Designing a minibinder for an RNase H domain-containing protein

The target is an RNase H domain-containing protein from Trichinellida, and the sequence shown may be just one of its domains.

Target sequence: MLRQIDARVKQHDPVRGRWDVTGETGKVWVDASGIAIGVAVKIGGSIVEDATWLRSDDARHINMAELDAVIRGLNLALAWGLEDLEILTDSATVHRWVSDGVSGKARLSTEAAGEMLIRRRISTVQSLVEEYSLQVVVSLVKSAENKADILTRVPQEWL

Starting binder sequence: MEIIKTFEIRKEDYEFAQKLLLELKKEQKEKEKNGEPVPDYKLVFKPPPDGKSTRPAEIFKKLN

This is the structural model for those sequences.
């Protein structure tokens, strides 16, 4: 077991292979703004990786961008070899959707095309959790406490 | 995506990263306005090497 885990981590990223993640719970802050998606990953006491993706869309569909942030956060945590995760979001809507999705509750009844795209994103989260046997808890935090928030915005005086 | 820039940043100094995001976003908007292909950008901060107070950072660009 230890050799398989170690080989997996080293295979994905040599820098990440320096970190012993055995038994650690990863904290993954996720956020989105009109301009960017942000993810921050913490293992133990240290933020080990932050990432920002600039959005090229017209800033609409913020709930989809926040779900995309969750998916990108899960993939980043998997690249670190984490299996026990706390996802932290400041969106009550995303918190409810993802919490329901990972708990196995039946779900969003949607008839509009936009809602279909939301359901597809929730299904992607469910597939990742199931395929990799992840233990996921989703927590709602204030924007001021969301470590991914700074990754998604610029100071007002620069606009 | 391809790496187009690497640099080092202090672990608490996000102001430089925010200025980069603004400039890249302005480039995206200018290309969109001109009907040009709009590139995708990603900025990544890696863990600092042992004993260092600065983090490696990378900018990735997807050519469209």
């Amino acid at each position: 077991m230890l050799r398989q885990i170690d080989a997996r981590v080293k295979q994905h990223d040599p820098v990440r292979g320096r970190w012993d993640v055995t038994g650690e719970t990863g904290k993954v802050w996720v956020d989105a703004s009109g301009i960017a998606i942000g993810v921050a990953v913490k293992i133990g006491g240290s933020i080990v990786e932050d990432a920002t993706w600039l959005r090229s869309d017209d800033a609409r569909h913020i709930n989809m961008a926040e779900l995309d942030a969750v998916i990108r956060g899960l993939n980043l945590a998997l690249a670190w070899g984490l299996e026990d995760l706390e996802i932290l979001t400041d969106s009550a809507t995303v918190h409810r959707w993802v919490s329901d999705g990972v708990s196995g509750k039946a779900r969003l009844s949607t008839e509009a095309a936009g809602e279909m795209l939301i359901r597809r994103r929730i299904s992607t989260v469910q597939s990742l959790v199931e395929e990799y046997s992840l233990q996921v808890v989703v927590s709602l935090v204030k924007s001021a406490e969301n470590k991914a928030d700074i990754l998604t915005r610029v100071p007002q005086e620069w606009l | 995506m391809e790496i187009i820039k690497t640099f080092e940043i202090r672990k608490e100094d996000y102001e430089f990263a925010q200025k980069l995001l603004l400039e890249l976003k302005k480039e995206q908007k200018e290309k969109e306005k001109n009907g040009e292909p709009v590139p995708d950008y990603k900025l990544v901060f890696k863990p600092p090497p042992d004993g260092k107070s600065t983090r490696p950072a990378e900018i990735f660009k997807k050519l469209n």

All structures and binding effects here are computed predictions, not laboratory measurements.

Trial 1. Problem: The starting binder, our first baseline, receives L to V at position 22 and F to M at position 45. In helix 1, L22 touches target W158; in strand 2, F45 rests against target D50 and pairs with its backbone. Which direction does predicted binding move? Solution: Upward, and both swaps enter the baseline. M45 keeps the old contacts, while V22 touches target V154 and L159 as well as W158. Compact valine may fit this hydrophobic patch better, though neither swap is tested alone.

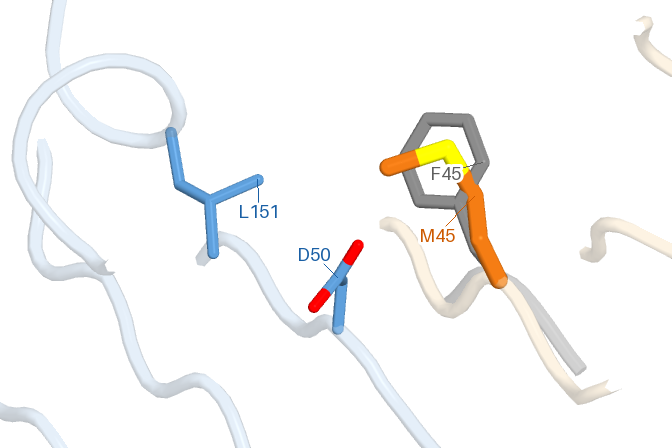
F to M at position 45 near target D50 and L151, with the old side chain gray, the new one orange and target residues blue. In every panel, a dashed line is a polar contact in that particular model; only those that persist from model to model count as bonds in the text.

Trial 2. Problem: Binder K19, in helix 1, lies against target W158. How does K to M at position 19 alter predicted recognition of the target? Solution: Recognition is about unchanged, and the baseline stays. M19 still meets W158, although binder P47 loses touch with target W80. The ring probably needs only a flexible chain to lean on, charged or not.

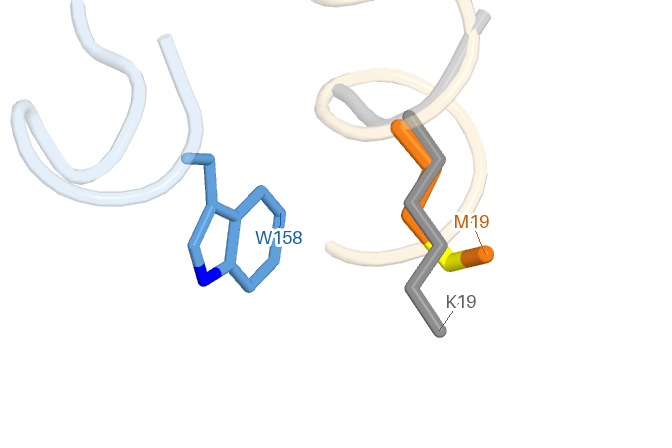
K to M at position 19, with target W158.

Trial 3. Problem: Binder E58, in strand 3, has no lasting contact with the target. Does E to L at position 58 damage the modelled interface? Solution: Yes, predicted binding suffers badly, and no reliable binding arrangement emerges. Direct contacts do not explain this; the acid may support the binder's fold or its overall charge balance.

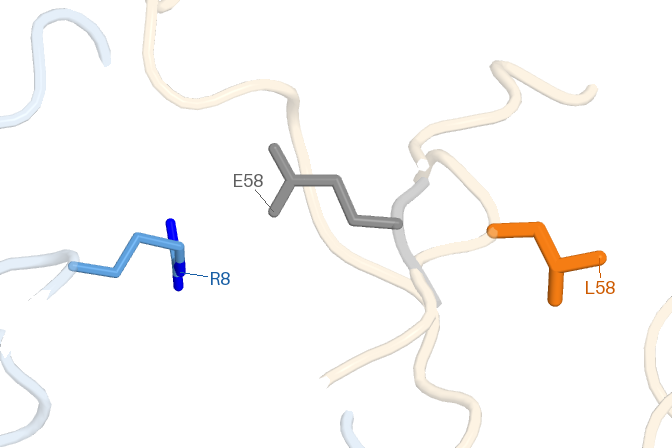
E to L at position 58, overlaid on the baseline pose, with target R8.

Trial 4. Problem: The swaps are Q to E at position 28 and F to N at position 60. Binder Q28, in helix 1, touches target L54, while F60, in strand 3, makes no consistent target contact. Does this variant retain less predicted affinity than the baseline? Solution: Yes, far less, and its placement is uncertain. A charge beside the target's leucine could be unfavorable, as could losing an aromatic ring that may stabilize the binder.

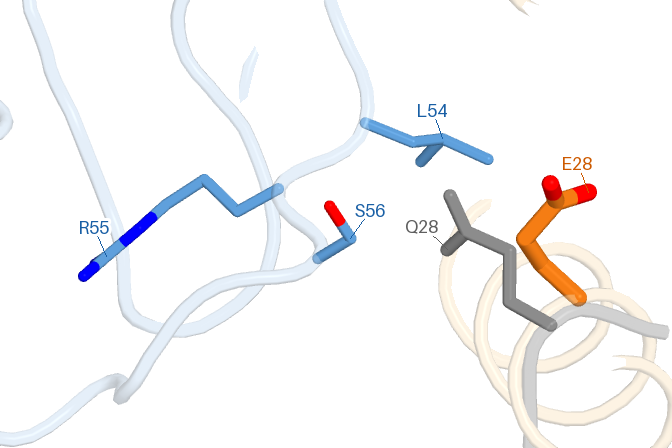
Q to E at position 28, overlaid on the baseline pose, with target L54, R55 and S56.

Trial 5. Problem: Binder L24 and Q28, a helical turn apart, both touch target L54 in the starting structure. Is predicted binding lost with L to R at position 24 and Q to V at position 28? Solution: Yes, it declines steeply, leaving no trustworthy model of the complex. Arginine may cover the leucine poorly, and valine is shorter and less suited to a helix than glutamine. Either could be responsible.

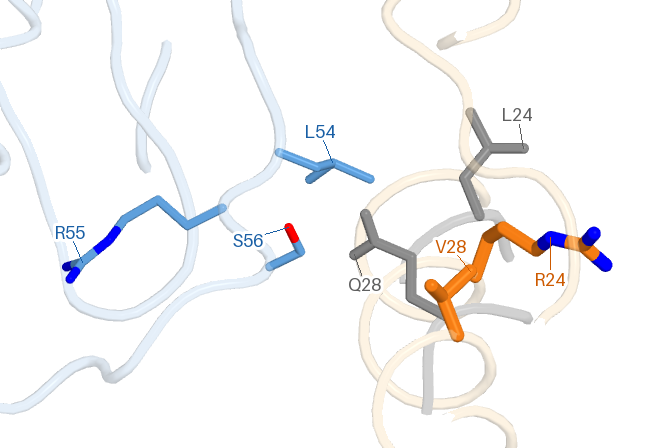
Q to V at position 28 and L to R at position 24, overlaid on the baseline pose, with target L54, R55 and S56.

Trial 6. Problem: Binder Y14, in helix 1, hydrogen-bonds to target D50 and nestles against I150 and L151. Binder L43, in strand 2, pairs backbones with target T52. Which direction does predicted binding move with Y to F at position 14 and L to F at position 43? Solution: Downward. F14 keeps the hydrophobic contacts but cannot bond to D50, and F43 keeps the pairing. Binder K46 and P47 also lose contact with target D13 and V15, respectively. The missing hydroxyl is a plausible cause, but so is added bulk at 43.

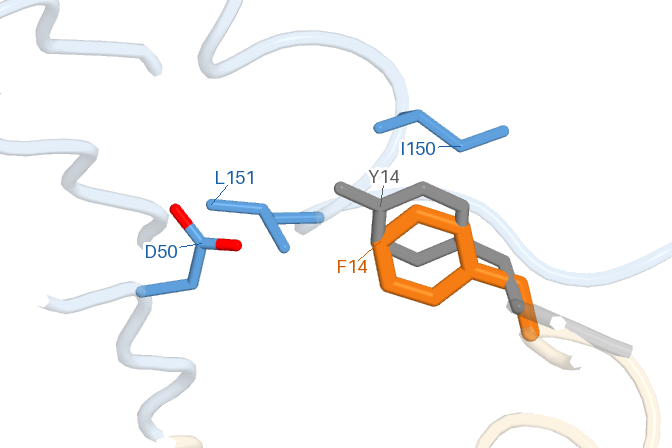
Y to F at position 14, with target D50, I150 and L151.

Trial 7. Problem: Binder Q18, in helix 1, hydrogen-bonds to the backbone of target R153 and touches V154 and W158. The binder's own D50, in a loop, forms a salt bridge with target R18. How do Q to M at position 18 and D to E at position 50 alter predicted recognition? Solution: Recognition worsens greatly. M18 keeps the packing without the hydrogen bond, and E50 loses the bridge. The binder shifts, and its Y14 trades target D50 for the backbones of I150 and R153. Glutamine's amide may help hold the helix in place, though the second swap clouds that inference.

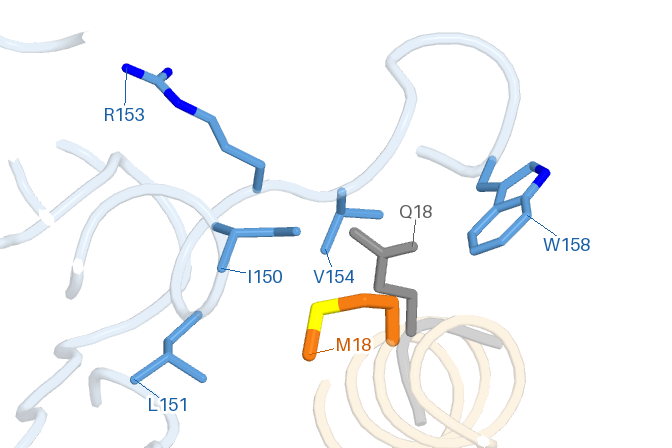
Q to M at position 18, with target I150, L151, R153, V154 and W158.

Trial 8. Problem: Binder E58 makes no regular contact with the target. Does E to K at position 58 damage the modelled interface? Solution: Yes, binding likely suffers. K58 finds no steady partner either. Binder K25 replaces L21 against target L54, and binder P47 leaves target W80. Since leucine and lysine both do worse, the negative charge may help indirectly.

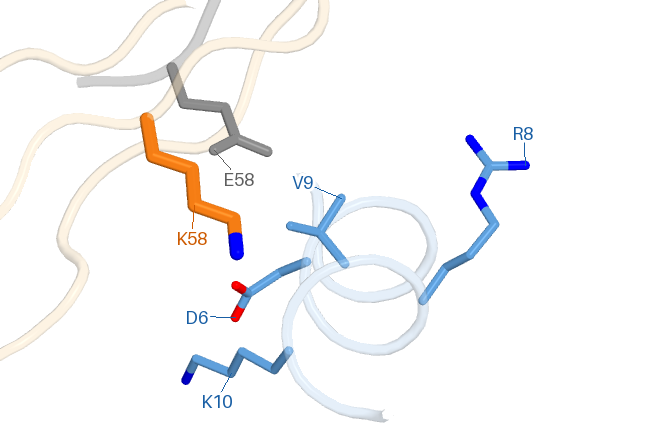
E to K at position 58, with target D6, R8, V9 and K10.

Trial 9. Problem: Helix 1 receives Q to E at position 18 and L to F at position 21. Q18 bonds to the backbone of target R153, and L21 sits against target T52 and L54. Does the variant retain less predicted affinity than the baseline? Solution: Yes, much less, with no dependable docking position. Glutamate lacks glutamine's hydrogen-bond donor, and phenylalanine may crowd the target's strand; this trial cannot separate the two.

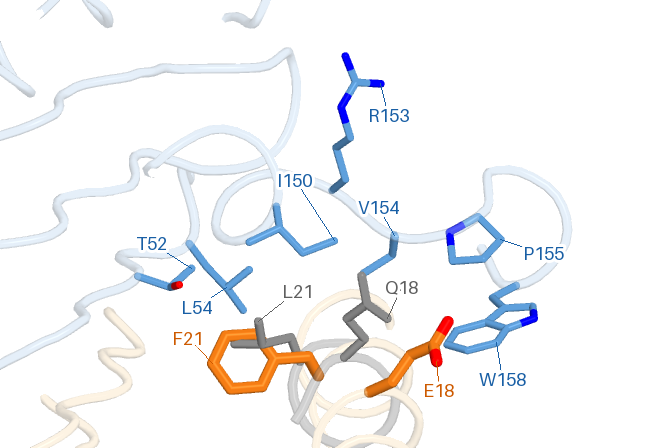
Q to E at position 18 and L to F at position 21, overlaid on the baseline pose, with target T52, L54, I150, R153, V154, P155 and W158.

Trial 10. Problem: Binder K26, in helix 1, only grazes target W158. Is predicted binding lost with K to R at position 26? Solution: No, it is roughly preserved, and the baseline stays. R26 hydrogen-bonds to the backbone of W158, but binder K25 loses its bond to the backbone of target R55, and binder D50 its bridge to target R18. Gain and losses may cancel.

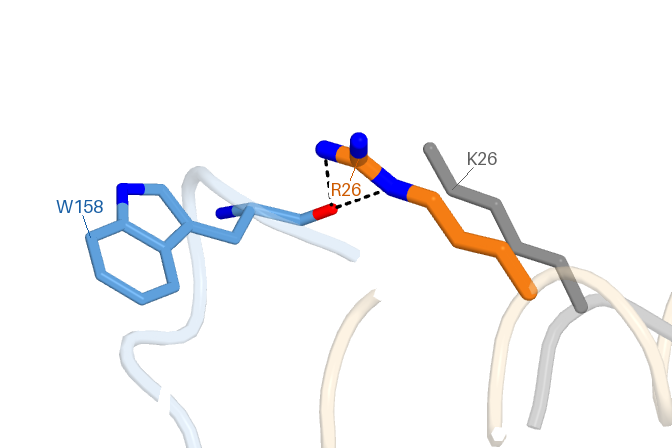
K to R at position 26, with target W158.

Trial 11. Problem: Binder Y14 engages target D50, I150 and L151, while binder L43 pairs with target T52. Which direction does predicted binding move with Y to L at position 14 and L to R at position 43? Solution: Sharply downward, and the binder cannot be placed with confidence. Leucine gives up both ring and hydroxyl, while arginine brings charge to a hydrophobic strand position. Either might unsettle the interface.

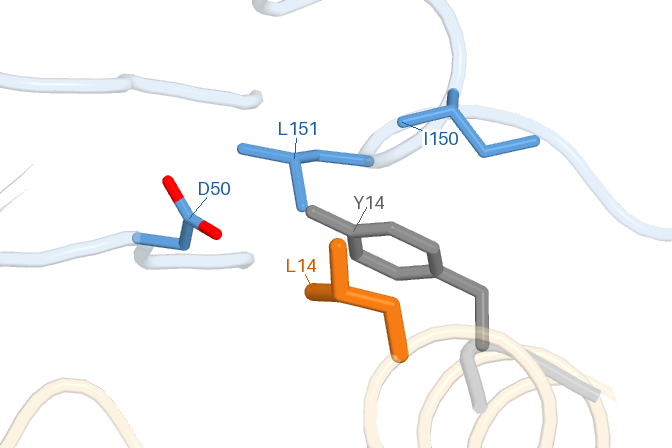
Y to L at position 14, overlaid on the baseline pose, with target D50, I150 and L151.

Trial 12. Problem: Binder F60, in strand 3, has no persistent target contact. How does F to V at position 60 alter predicted recognition? Solution: Recognition worsens markedly. V60 also stays clear of the target, so contacts offer no explanation. The large ring may brace the binder's fold, which would also fit the result with asparagine in trial 4.

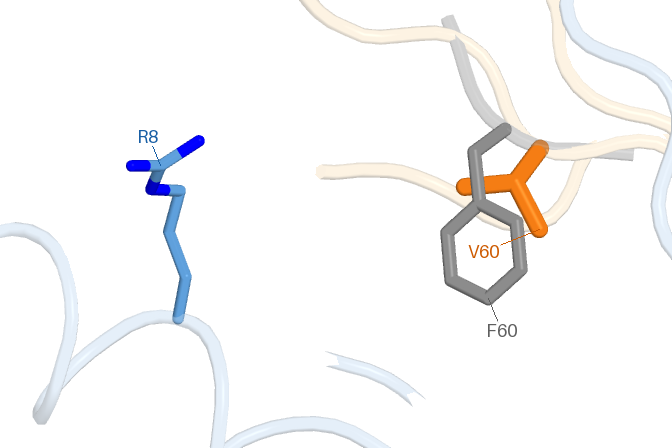
F to V at position 60, with target R8.

Trial 13. Problem: Binder Q28 rests against target L54. Does Q to R at position 28 damage the modelled interface? Solution: Yes, binding likely suffers severely. R28 touches target L54 and S56 and bonds to the backbone of R55, but binder K25 and D40 lose their hydrogen bonds to target R55 and S56, respectively. Arginine may simply displace useful partners. With glutamate and valine also appearing in poor variants, a neutral, unbranched side chain seems to suit this position.

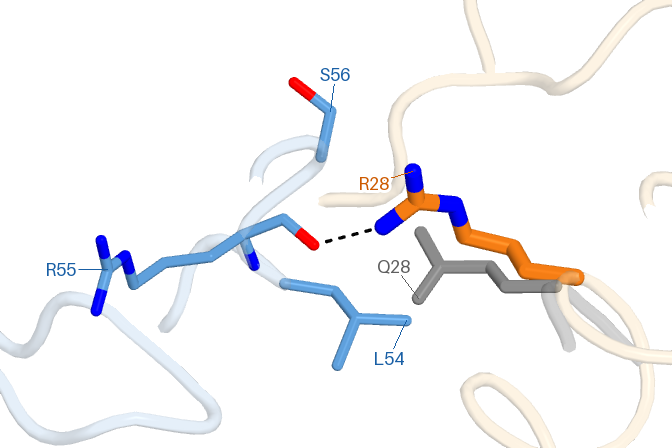
Q to R at position 28, with target L54, R55 and S56.

Trial 14. Problem: The swaps are K to W at position 19 and E to W at position 58. Binder K19 leans on target W158, while E58 has no steady partner on the target. Does the variant retain less predicted affinity than the baseline? Solution: Yes, far less, and no convincing bound arrangement appears. Losing E58 could suffice, given trials 3 and 8, so little can be concluded about tryptophan at 19.

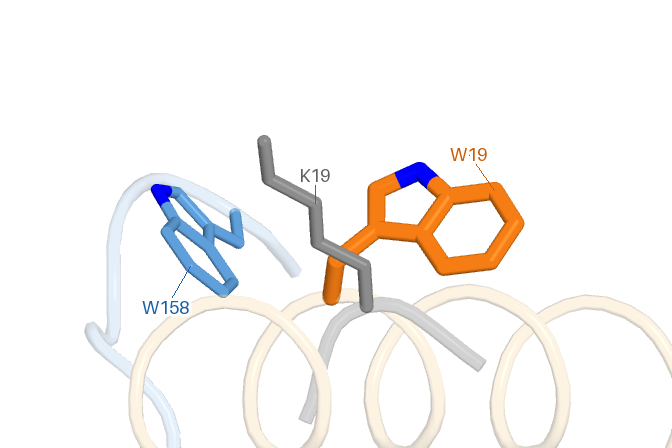
K to W at position 19, overlaid on the baseline pose, with target W158.

Trial 15. Problem: Binder K19 touches target W158, and binder L43 pairs backbones with target T52. Is predicted binding lost with K to R at position 19 and L to I at position 43? Solution: No, it is gained, and both swaps join the baseline. Both positions keep their contacts. Binder L21 now reaches target I35 and V154, and K25 reaches L54, although binder D50 loses its salt bridge. Isoleucine favors strands, and arginine can lie flat on a tryptophan, so either may help.

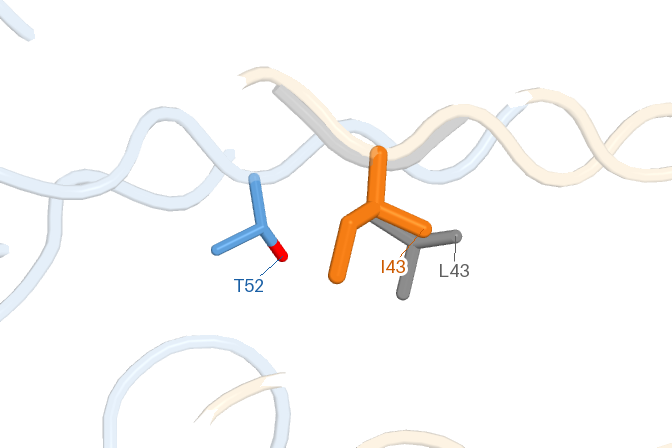
L to I at position 43, with target T52.

Trial 16. Problem: Binder A17, in helix 1, makes no sustained target contact. Which direction does predicted binding move with A to H at position 17? Solution: Upward, and H17 is carried into the baseline. It hydrogen-bonds to target T52 and presses against T52 and L151, while binder L24 settles against target L54. Histidine probably fills space that alanine left empty, its polar ring suiting both a hydroxyl and a hydrophobic neighbor.

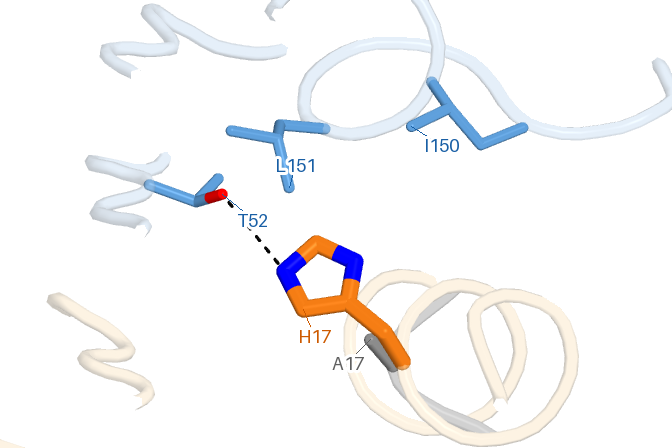
A to H at position 17, with target T52, I150 and L151.

Trial 17. Problem: Binder Q18 bonds to the backbone of target R153, and binder P47, in a loop, touches target V48 and W80. How do Q to E at position 18 and P to A at position 47 alter predicted recognition? Solution: Recognition is essentially unchanged, and the baseline stays. E18 merely brushes target R153, P155 and W158. A47 leaves W80 but, having the backbone NH that proline lacks, hydrogen-bonds to target V48, perhaps offsetting the losses. Tolerance of E18 casts suspicion on F21 in trial 9, although the baseline has changed since.

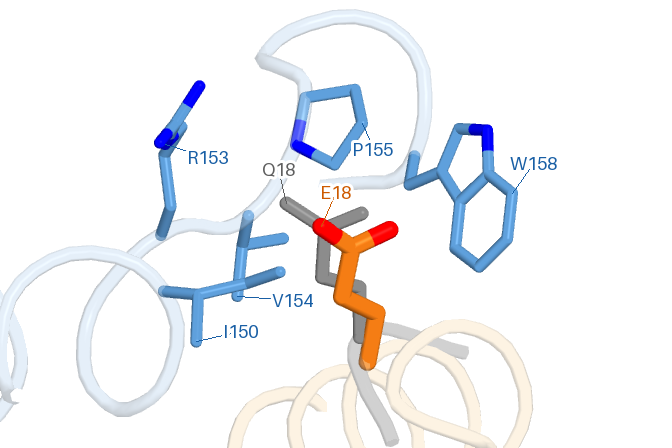
Q to E at position 18, with target I150, R153, V154, P155 and W158.

Trial 18. Problem: Binder Q18 engages target R153, V154 and W158, and binder L21 touches target T52, L54 and V154. Do Q to L at position 18 and L to M at position 21 damage the modelled interface? Solution: Yes, binding likely suffers greatly. L18 keeps only V154, while M21 adds I35 to leucine's contacts. The binder shifts, and its E15 and R19 leave target W158. As in trial 7, a nonpolar residue at 18 may let the helix slip, though M21 could contribute.

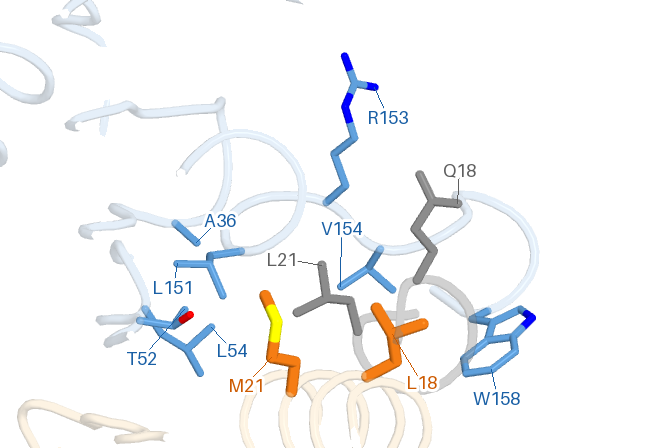
L to M at position 21 and Q to L at position 18, with target A36, T52, L54, L151, R153, V154 and W158.

Trial 19. Problem: Binder M45 lies against target D50 and pairs with its backbone. With M to T at position 45, does the variant retain less predicted affinity than the baseline? Solution: Yes, it retains less. T45 keeps the pairing and adds a hydrogen bond to D50, but binder Y14 loses target D50 and L151, and H17 no longer packs against target T52. Threonine may compete with tyrosine for the aspartate, which neither phenylalanine nor methionine would do.

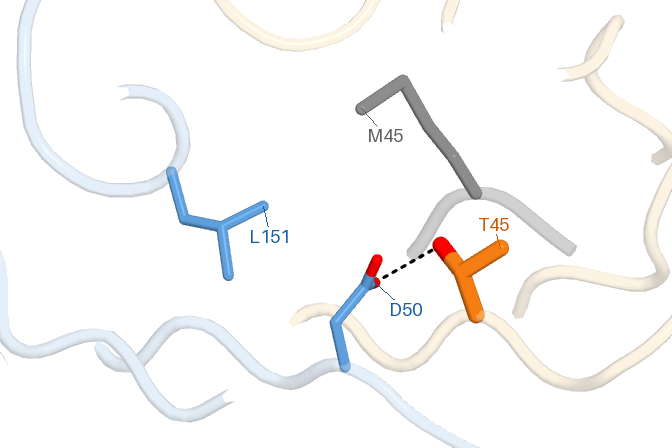
M to T at position 45, with target D50 and L151.

The best design is the baseline from trial 16, carrying H17, R19, V22, I43 and M45. It has a confidently modelled interface and is predicted to bind far better than the start.

Final binder sequence: MEIIKTFEIRKEDYEFHQRLLVELKKEQKEKEKNGEPVPDYKIVMKPPPDGKSTRPAEIFKKLN

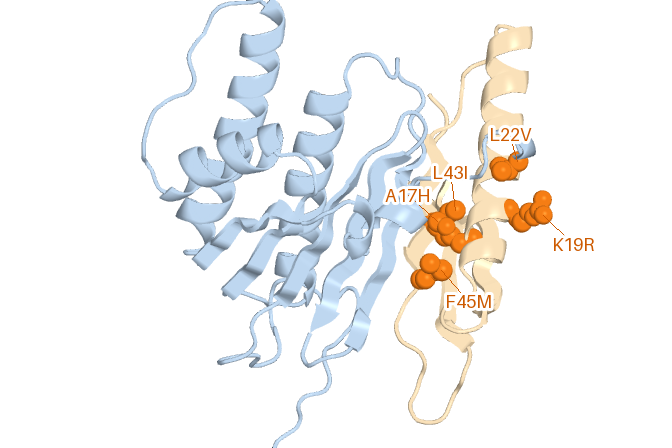
The final complex, with the target pale blue, the binder pale orange and side chains that differ from the start as orange spheres.

For this target, the predictions favor a binder that pairs a strand with the target's backbone and lays a helix alongside. Binder Y41, I43 and M45 pair with target L54, T52 and D50, with an aliphatic side chain favored at 43 and a nonpolar one at 45. On the helix, the favored choices are tyrosine at 14 to bond with target D50 and cover I150 and L151, histidine at 17 for T52, and a polar residue at 18 beside R153. Binder L21 and V22 supply hydrophobic packing around target L54, V154 and W158, helped by a long, flexible side chain at 19 and by L24 and Q28 against L54. Several of these preferences rest on paired swaps and remain tentative.

The predictions argue against arginine at 28 and threonine at 45, whose new hydrogen bonds come at the expense of existing ones, and less certainly against nonpolar residues at 18 or added bulk at 21 and 43. They also favor keeping binder E58 and F60, which matter without steadily touching the target.